The target is the plasmid mobilization relaxosome protein MobC from Lachnospiraceae.

Target sequence: MGIKTDKTEDIHFRVTPEEKLQMQTKAEKAGLSLSEYLIRQGLSRKVTVVPPELFAEYRSMCAEFGRLGNNMNQIARHLNSGGSDSTVIRWFENNCRELDDIVMKLKMMYEKKLAA

Starting minibinder: MFKQFVQFVIKGINVLIAAVKNGKITEDSFSTIIKFLIKEAKKFLDYIEETGEDEIYKKKMEKIIRLLEELKKEGADVEALEEVKKELEKIANS

Modelled complex:
Amino acid sequence: MGIKTDKTEDIHFRVTPEEKLQMQTKAEKAGLSLSEYLIRQGLSRKVTVVPPELFAEYRSMCAEFGRLGNNMNQIARHLNSGGSDSTVIRWFENNCRELDDIVMKLKMMYEKKLAA
Amino acid sequence: MFKQFVQFVIKGINVLIAAVKNGKITEDSFSTIIKFLIKEAKKFLDYIEETGEDEIYKKKMEKIIRLLEELKKEGADVEALEEVKKELEKIANS
């Protein structure tokens, strides 16, 4: 894999020891290196924190997305082998309904994060 | 999760490409499927707005919705679908 990030420039500045500790702590909570955290903040990018106790739940939802993608591939193969579009509409609707469930679970995980 | 959602949309576009190339889809069925994708994209945008995700994802979702609305307007056209697929792939990898 030949894709590289072209970070060729340096930024130098001084901070107080307290500022350094605070920035290091925030980067650590976000699961980012200090430099990556500062880059995101400077570019006004929001950083999402997933508590460690929710990592398994998050990974499970990512796997569910993968399964839906595989279902879409199966629909395409069905059409290529002579299937009808009435079956395709029903399959598509069902996959969208399952996606709705995934999004609802994401919202519930966000609510758990706020309650913590 | 943004990338996973965009991949879902890309695979939905692949279904439409296959259907149009096969001549196995009516314009009504095409429109119905695009409406499903638009509905899901709007729901995901609501999720991004509710959770306060990175503003860049909001802008990207708004672009995805515009691309899908254009496809609904264009109809069952393979060239338009391939063009939107390329744009979605750029968005997924940006």
């Amino acid at each position: 894999m030949g894709i590289k990030t072209d970070k060729t420039e340096d930024i130098h500045f001084r901070v107080t020891p307290e500022e350094k500790l605070q920035m290091q702590t925030k980067a650590e909570k976000a699961g980012l290196s200090l430099s990556e955290y500062l880059i995101r903040q400077g570019l006004s990018r929001k950083v999402t924190v997933v508590p460690p106790e929710l990592f398994a739940e998050y990974r499970s939802m990512c796997a569910e997305f993968g399964r839906l993608g595989n279902n879409m591939n199966q629909i395409a193969r069905h059409l290529n082998s002579g299937g009808s579009d009435s079956t395709v509409i029903r399959w598509f609707e069902n996959n969208c309904r399952e996606l709705d469930d995934i999004v609802m679970k994401l919202k519930m995980m966000y609510e758990k994060k706020l309650a913590a | 999760m943004f990338k996973q959602f965009v991949q879902f949309v890309i695979k939905g576009i692949n279904v439409l490409i296959a259907a149009v190339k096969n001549g196995k889809i009516t314009e009504d069925s095409f429109s119905t499927i695009i409406k499903f994708l638009i509905k899901e994209a709007k729901k995901f945008l609501d999720y991004i707005e509710e959770t306060g995700e990175d503003e860049i994802y909001k802008k990207k979702m708004e672009k995805i919705i515009r691309l899908l609305e254009e496809l609904k307007k264009e109809g069952a056209d393979v060239e338009a679908l391939e063009e939107v697929k390329k744009e979605l792939e750029k968005i997924a990898n940006s």

All structures and binding effects here are computed from models, not measured.

## Mutant 1

The first mutant is M1Q/E40L/E53Q/D54E. Binder Met1 lies against target Met61, Cys62, Phe65 and Leu106, and Glu40 against target Cys96 and Leu99. Binder Glu53 grazes the target, while Asp54 hydrogen-bonds to the target's Lys46 backbone.

If you make these swaps, predicted binding goes down sharply, so the starting design remains the reference. No reliable complex emerges. Polar glutamine may suit Met1's greasy surroundings poorly, but no swap is isolated.

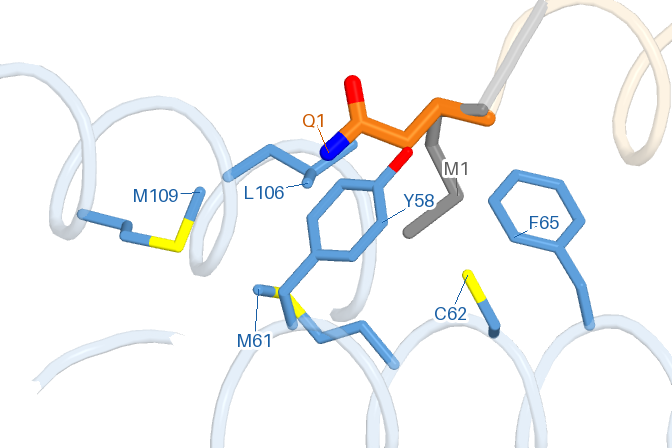
M1Q overlaid on the earlier pose near target Met61, Cys62, Phe65 and Leu106, with the old side chain gray, the new one orange and target residues blue. These views use one predicted model apiece and draw its polar contacts as dashes; the text counts only contacts that most of the models share.

## Mutant 2

In A19L/N22G/F44L/D54N, binder Ala19 and Asn22 start beside target Leu79, Phe44 skims target Val103 and Leu106, and Asp54 meets target Arg45 and Lys46.

With these swaps, the modelled binder appears to bind far less tightly, and its placement is uncertain. Losing Asn22's hydrogen bond to the target's Leu79 backbone, or Asp54's charge beside two basic residues, could contribute.

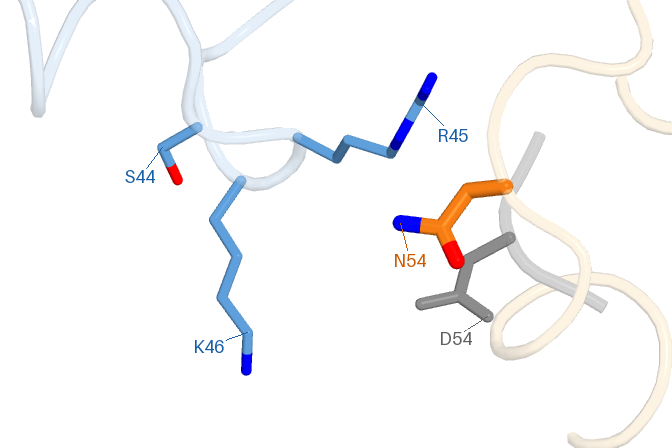
D54N beside target Ser44, Arg45 and Lys46.

## Mutant 3

F44L alone replaces the ring on the binder's second helix that skims target Val103 and Leu106.

For this variant, the predicted strength of binding shrinks, and the binder finds no dependable pose. Such light contacts hardly explain the loss; the ring may instead support the binder's own fold.

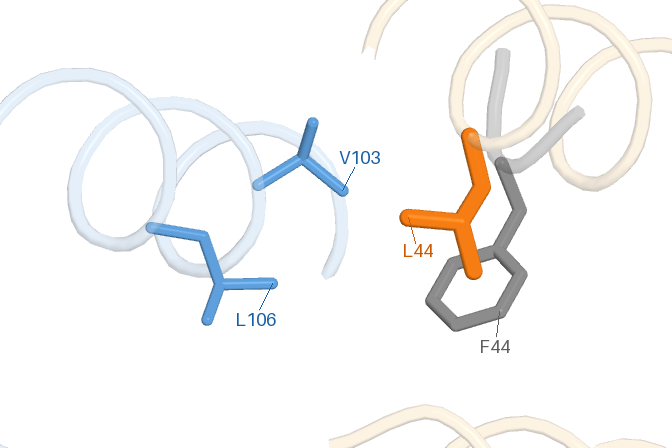
F44L near target Val103 and Leu106.

## Mutant 4

F8Y/A80K changes Phe8, on the binder's first helix, which nestles among target Leu68, Met72 and Leu99. Binder Ala80 has no lasting target contact.

If you make these swaps, predicted binding goes up greatly, and this mutant becomes the reference. Tyr8 keeps the ring's contacts, adds target Cys96, and hydrogen-bonds to the side chain and backbone of target Asn95. Tyrosine suits a hydrophobic pocket with a polar edge, and since binder Lys80 stays clear of the target, F8Y is the likelier cause, though it is not tested alone.

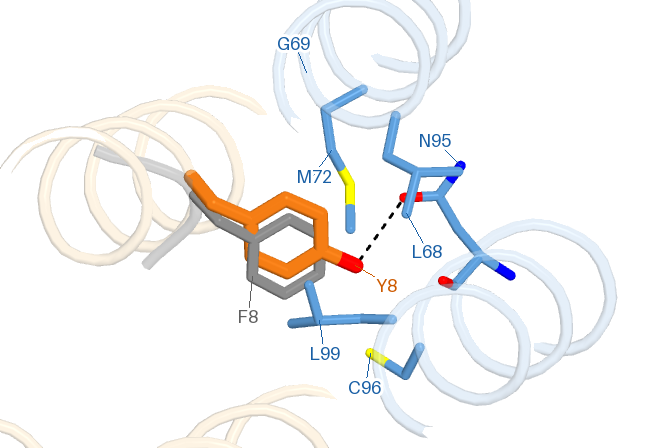
F8Y among target Leu68, Met72, Asn95, Cys96 and Leu99.

## Mutant 5

E40N replaces a binder glutamate that rests on target Cys96 and Leu99, close to the like charge of target Asp100.

With E40N, the modelled binder appears to bind much less tightly, and the swap is not kept. Asn40 hydrogen-bonds to target Asp100 and the Cys96 backbone, which looks favorable. Elsewhere, contacts shift, and binder Tyr8 loses its bond to the target's Asn95 side chain. The contacts offer no clear explanation.

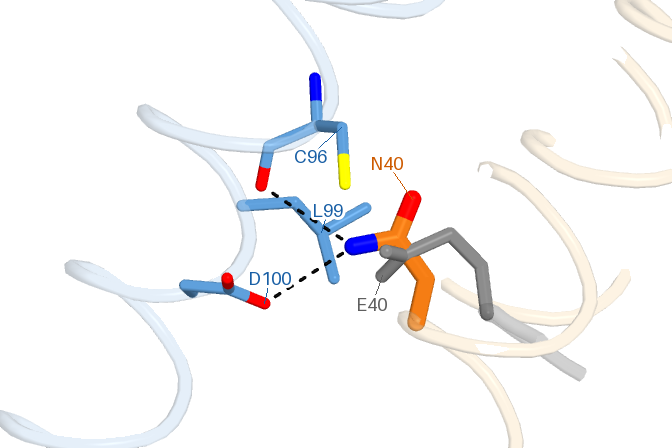
E40N beside target Cys96, Leu99 and Asp100.

## Mutant 6

Q4T/L37Y alters binder Gln4, which leans on target Phe65, and binder Leu37, which leans on target Phe92.

For this variant, the predicted strength of binding shrinks greatly. Both new residues keep those partners, but binder Ala18 slips off target Ala76 and Leu79. Threonine's low helix propensity or tyrosine's bulk may disturb the fit.

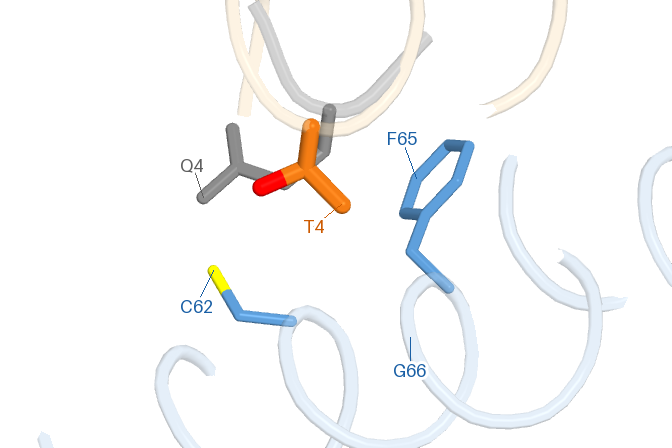
Q4T near target Cys62, Phe65 and Gly66.

## Mutant 7

Next comes N22Y/I33W/E40V/F44Y. Binder Asn22 hydrogen-bonds to the backbone of target Leu79 and Gly83, and Ile33 sits against target Ile89 and Phe92. Binder Glu40 adjoins target Cys96 and Leu99, while Phe44 makes only glancing contact.

If you make these swaps, predicted binding goes down steeply, with no trustworthy pose. Three side chains grow at once, so crowding is plausible.

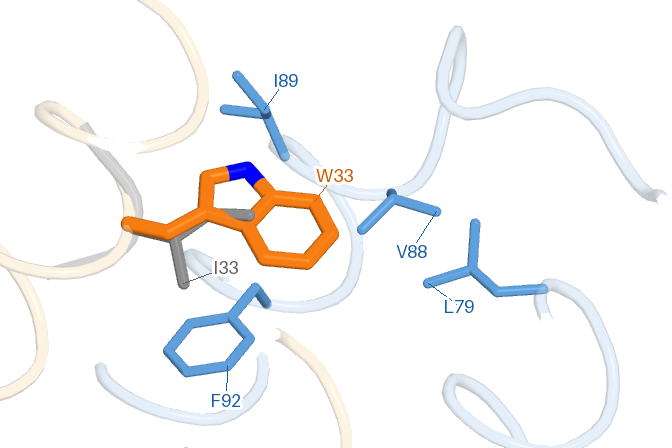
I33W overlaid on the earlier pose near target Leu79, Val88, Ile89 and Phe92.

## Mutant 8

M1F/Q4N/Y8L/K24I changes binder Met1 and Gln4, both touching target Phe65, along with Tyr8 in its pocket by target Asn95 and Lys24 at the interface's fringe.

With these swaps, the modelled binder appears to bind far less tightly, and no convincing complex forms. Leucine lacks Tyr8's ring and hydroxyl, making Y8L one suspect among the swaps.

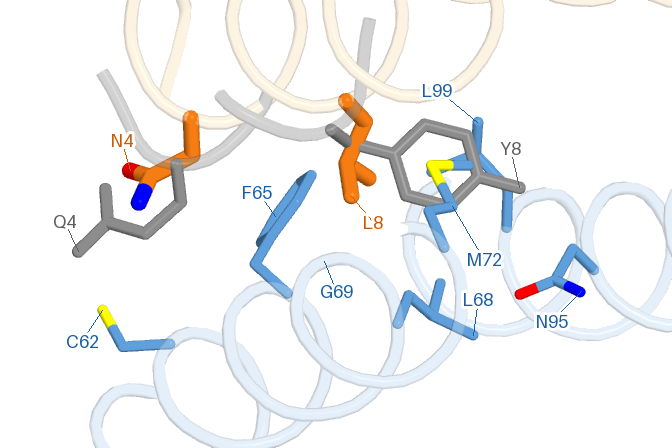
Y8L and Q4N near target Phe65, Leu68, Met72, Asn95 and Leu99.

## Mutant 9

F44I/E55M replaces binder Phe44, which brushes target Phe65, Val103 and Leu106, and binder Glu55, which makes no regular contact.

For this variant, the predicted strength of binding shrinks markedly. Ile44 only grazes target Val103, and Met55 stays away. Binder Met1, Phe5 and Val15 each lose a contact, consistent with Phe44 bracing the first helix, although E55M may contribute.

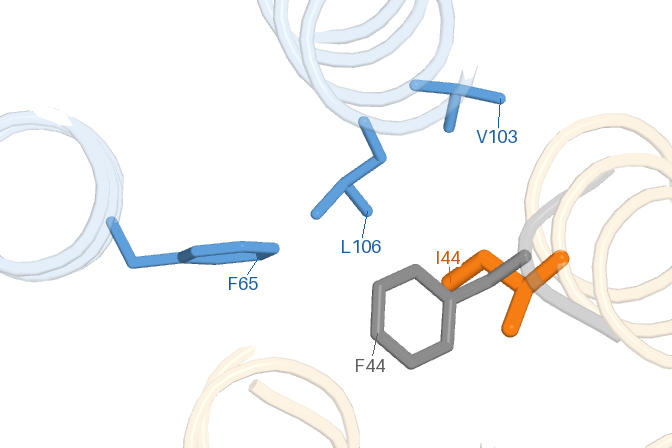
F44I near target Phe65, Val103 and Leu106.

## Mutant 10

Y47W enlarges a ring on the binder's second helix that lies against target Leu106 and Lys107.

If you make Y47W, predicted binding goes down heavily, and the pose becomes unreliable. The broader indole may not fit where tyrosine does.

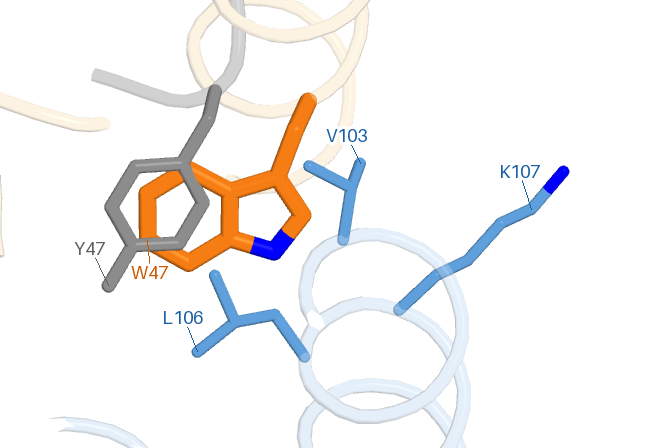
Y47W beside target Val103, Leu106 and Lys107.

## Mutant 11

In A19R/I25T/E50D/E55K, binder Ala19 and Ile25 start in faint contact with target Leu79 and Asp85, respectively. Binder Glu50 forms a salt bridge with target Lys107, and Glu55 has no steady partner.

With these swaps, the modelled binder appears to bind less tightly. Yet Arg19 gains a salt bridge to target Asp85 and hydrogen bonds to the target's Leu79 and Gly83 backbone, while Asp50 preserves the existing bridge. These contacts do not account for the decline.

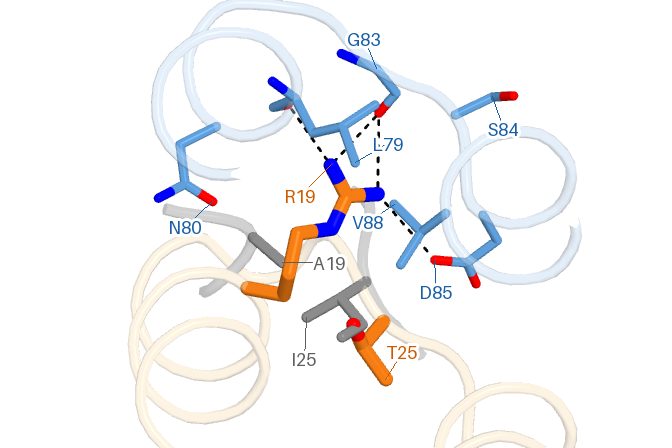
A19R and I25T near target Leu79, Gly83, Asp85 and Val88.

## Mutant 12

A19F/I25R/I33Q/E40H revisits the lightly engaged binder Ala19 and Ile25, together with Ile33, against target Ile89 and Phe92, and Glu40, near target Asp100.

For this variant, the predicted strength of binding shrinks substantially. Phe19 gains hydrophobic contacts and His40 hydrogen-bonds to target Asp100, but Gln33 loses target Ile89, and binder Phe36 leaves target Ile89 and Phe92. Polar glutamine may loosen this greasy cluster.

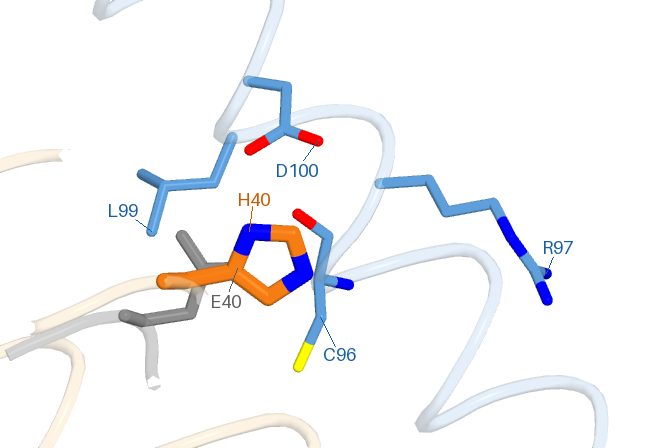
E40H beside target Cys96, Arg97, Leu99 and Asp100.

## Mutant 13

I33L changes only the branching of the binder side chain facing target Ile89 and Phe92.

With I33L, predicted binding goes up, and this mutant becomes the reference, retaining F8Y/A80K. Leu33 keeps both partners, while binder Asn22 settles against target Leu79 and binder Lys11 leaves target Met72. Leucine may fit better or stabilize the helix, since it favors helices more than isoleucine does.

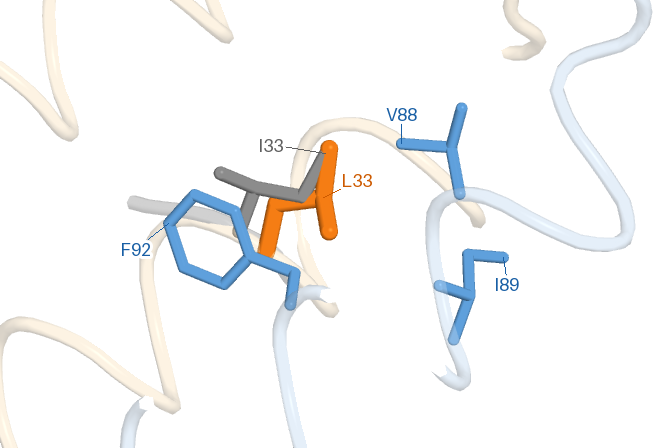
I33L beside target Val88, Ile89 and Phe92.

## Mutant 14

Q4M replaces the binder glutamine resting against target Cys62 and Phe65.

With Q4M, the modelled binder appears to bind about as tightly, and the reference stands. Met4 touches the same residues, suggesting that an amide is unnecessary here.

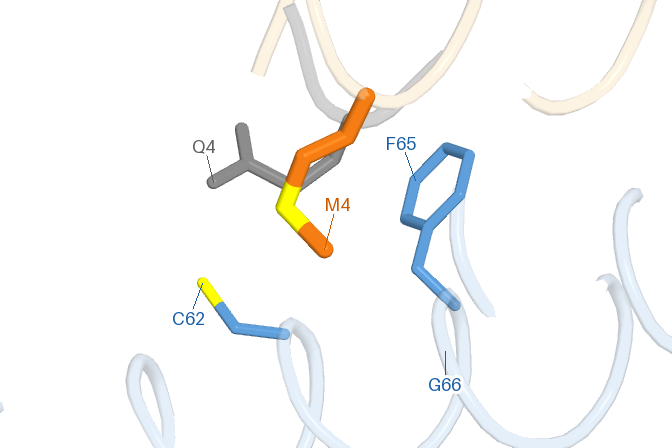
Q4M near target Cys62, Phe65 and Gly66.

## Mutant 15

Y57Q changes a residue on the binder's third helix that has no persistent target contact.

For this variant, the predicted strength of binding persists roughly unchanged, and the swap is not kept. Gln57 merely brushes target Arg40, so the position probably matters little to the interface.

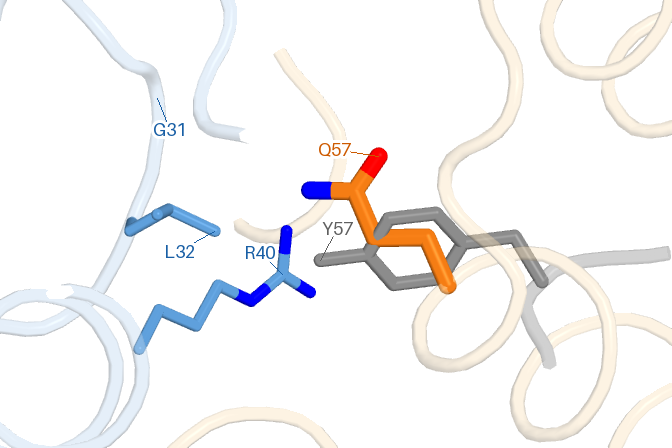
Y57Q near target Gly31, Leu32 and Arg40.

## Mutant 16

E40N/T51A changes binder Glu40, near target Asp100, and binder Thr51, which touches target Tyr110 and hydrogen-bonds to it through the backbone.

If you make these swaps, predicted binding stays about level, leaving the reference in place. Asn40 again bonds to target Cys96 and Asp100, while Ala51 keeps the Tyr110 contact without the hydrogen bond. The large loss seen with E40N in mutant 5 does not recur, so its effect seems to depend on the surrounding sequence.

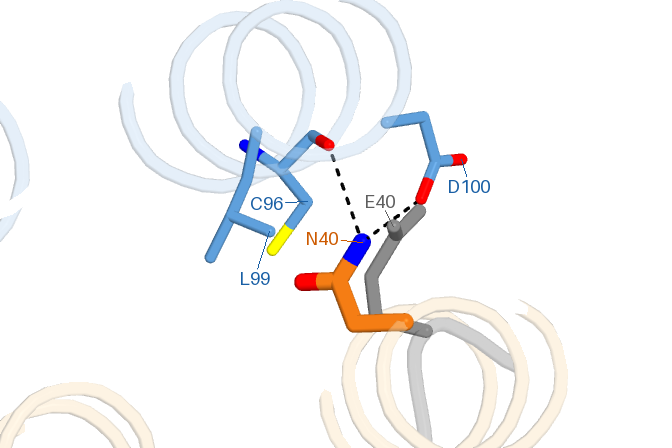
E40N with target Cys96, Leu99 and Asp100.

## Mutant 17

Q4R/K43L replaces binder Gln4, beside target Cys62 and Phe65, and binder Lys43, which forms a salt bridge with target Asp100.

With these swaps, the modelled binder appears to bind less tightly. Arg4 keeps the same neighbors, and Leu43 touches target Asp100 but cannot bond to it. Either a charge on the hydrophobic patch or a greasy group beside the aspartate could be responsible.

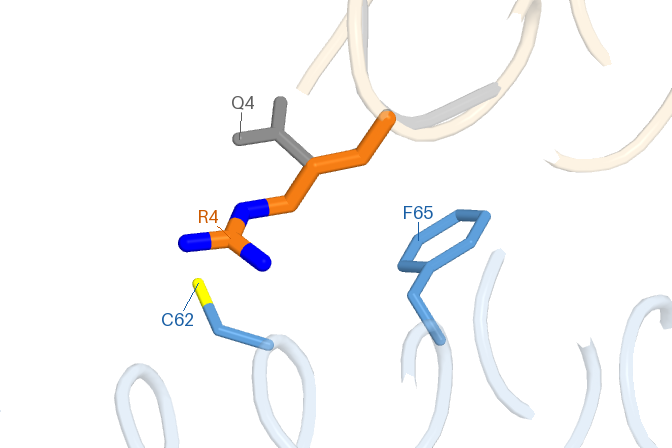
Q4R near target Cys62 and Phe65, with the old binder overlaid on the new pose.

## Mutant 18

Q4L/E40N/K43N/E50Q changes binder Gln4, against target Cys62 and Phe65, and Glu40, near target Asp100. It also replaces binder Lys43 and Glu50, which form salt bridges with target Asp100 and Lys107, respectively.

For this variant, the predicted strength of binding grows, and it becomes the reference. Leu4 keeps its hydrophobic partners. Asn40 and Asn43 both hydrogen-bond to target Asp100, and binder Lys39 takes over that salt bridge. Gln50 lies against target Lys107, its backbone bonding to target Tyr110. The reorganized network around Asp100 may explain the gain, though no single swap can be credited. Binder Tyr8 loses its bond to the target's Asn95 side chain, so that bond seems dispensable.

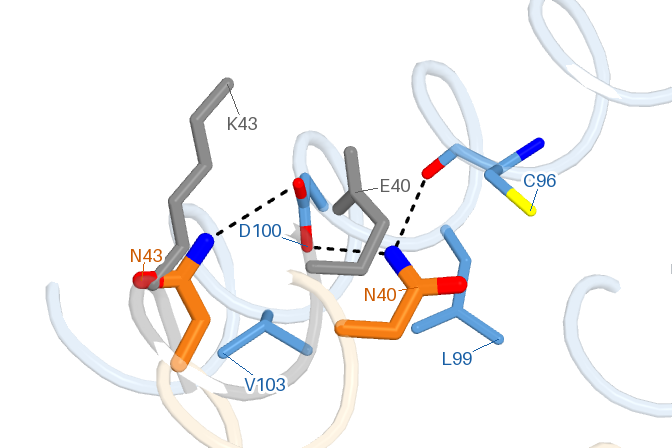
E40N and K43N near target Cys96, Leu99, Asp100 and Val103.

## What the predictions favor

Mutant 18 is the best design overall, carrying Q4L/F8Y/I33L/E40N/K43N/E50Q/A80K. It has a confidently modelled interface and is predicted to bind far better than the starting design.

Final sequence: MFKLFVQYVIKGINVLIAAVKNGKITEDSFSTLIKFLIKNAKNFLDYIEQTGEDEIYKKKMEKIIRLLEELKKEGADVEKLEEVKKELEKIANS

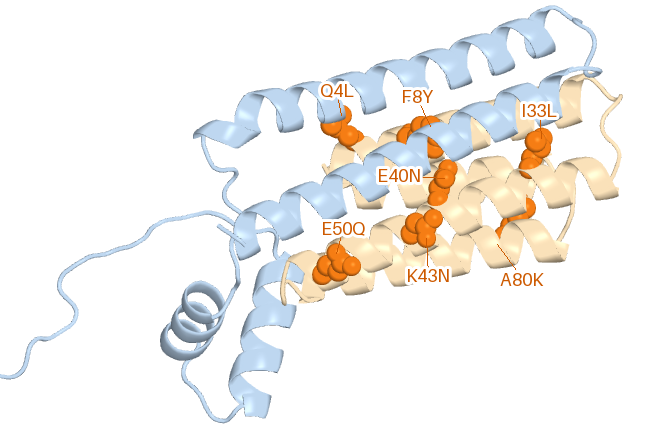
The final complex, with the target pale blue, the binder pale orange and side chains that differ from the start as orange spheres.

The predictions favor two binder helices covering a long hydrophobic stretch of MobC. On the first, Met1 and Leu4 cover target Cys62 and Phe65, tyrosine at position 8 fills the pocket of target Leu68, Met72 and Leu99, and Val15 meets target Ile75. On the second, Leu33, Phe36 and Leu37 surround target Phe92, while Tyr47 meets target Leu106 and Lys107. Phe44 is worth keeping despite its slight contact.

Polar partners belong along the edges. Binder Asn22 bonds to the target's backbone, Asp46 pairs with target Lys107, and Asp54 with target Arg45. Target Asp100 is served by binder Lys39, Asn40 and Asn43 together, although Asn40 without the accompanying swaps shows no predicted benefit.

The predictions argue against tryptophan at binder position 47 and leucine at 44. Less certainly, because the swaps come in groups, they disfavor bulky or polar residues at 33, large residues at 19, and losing the ring at 8.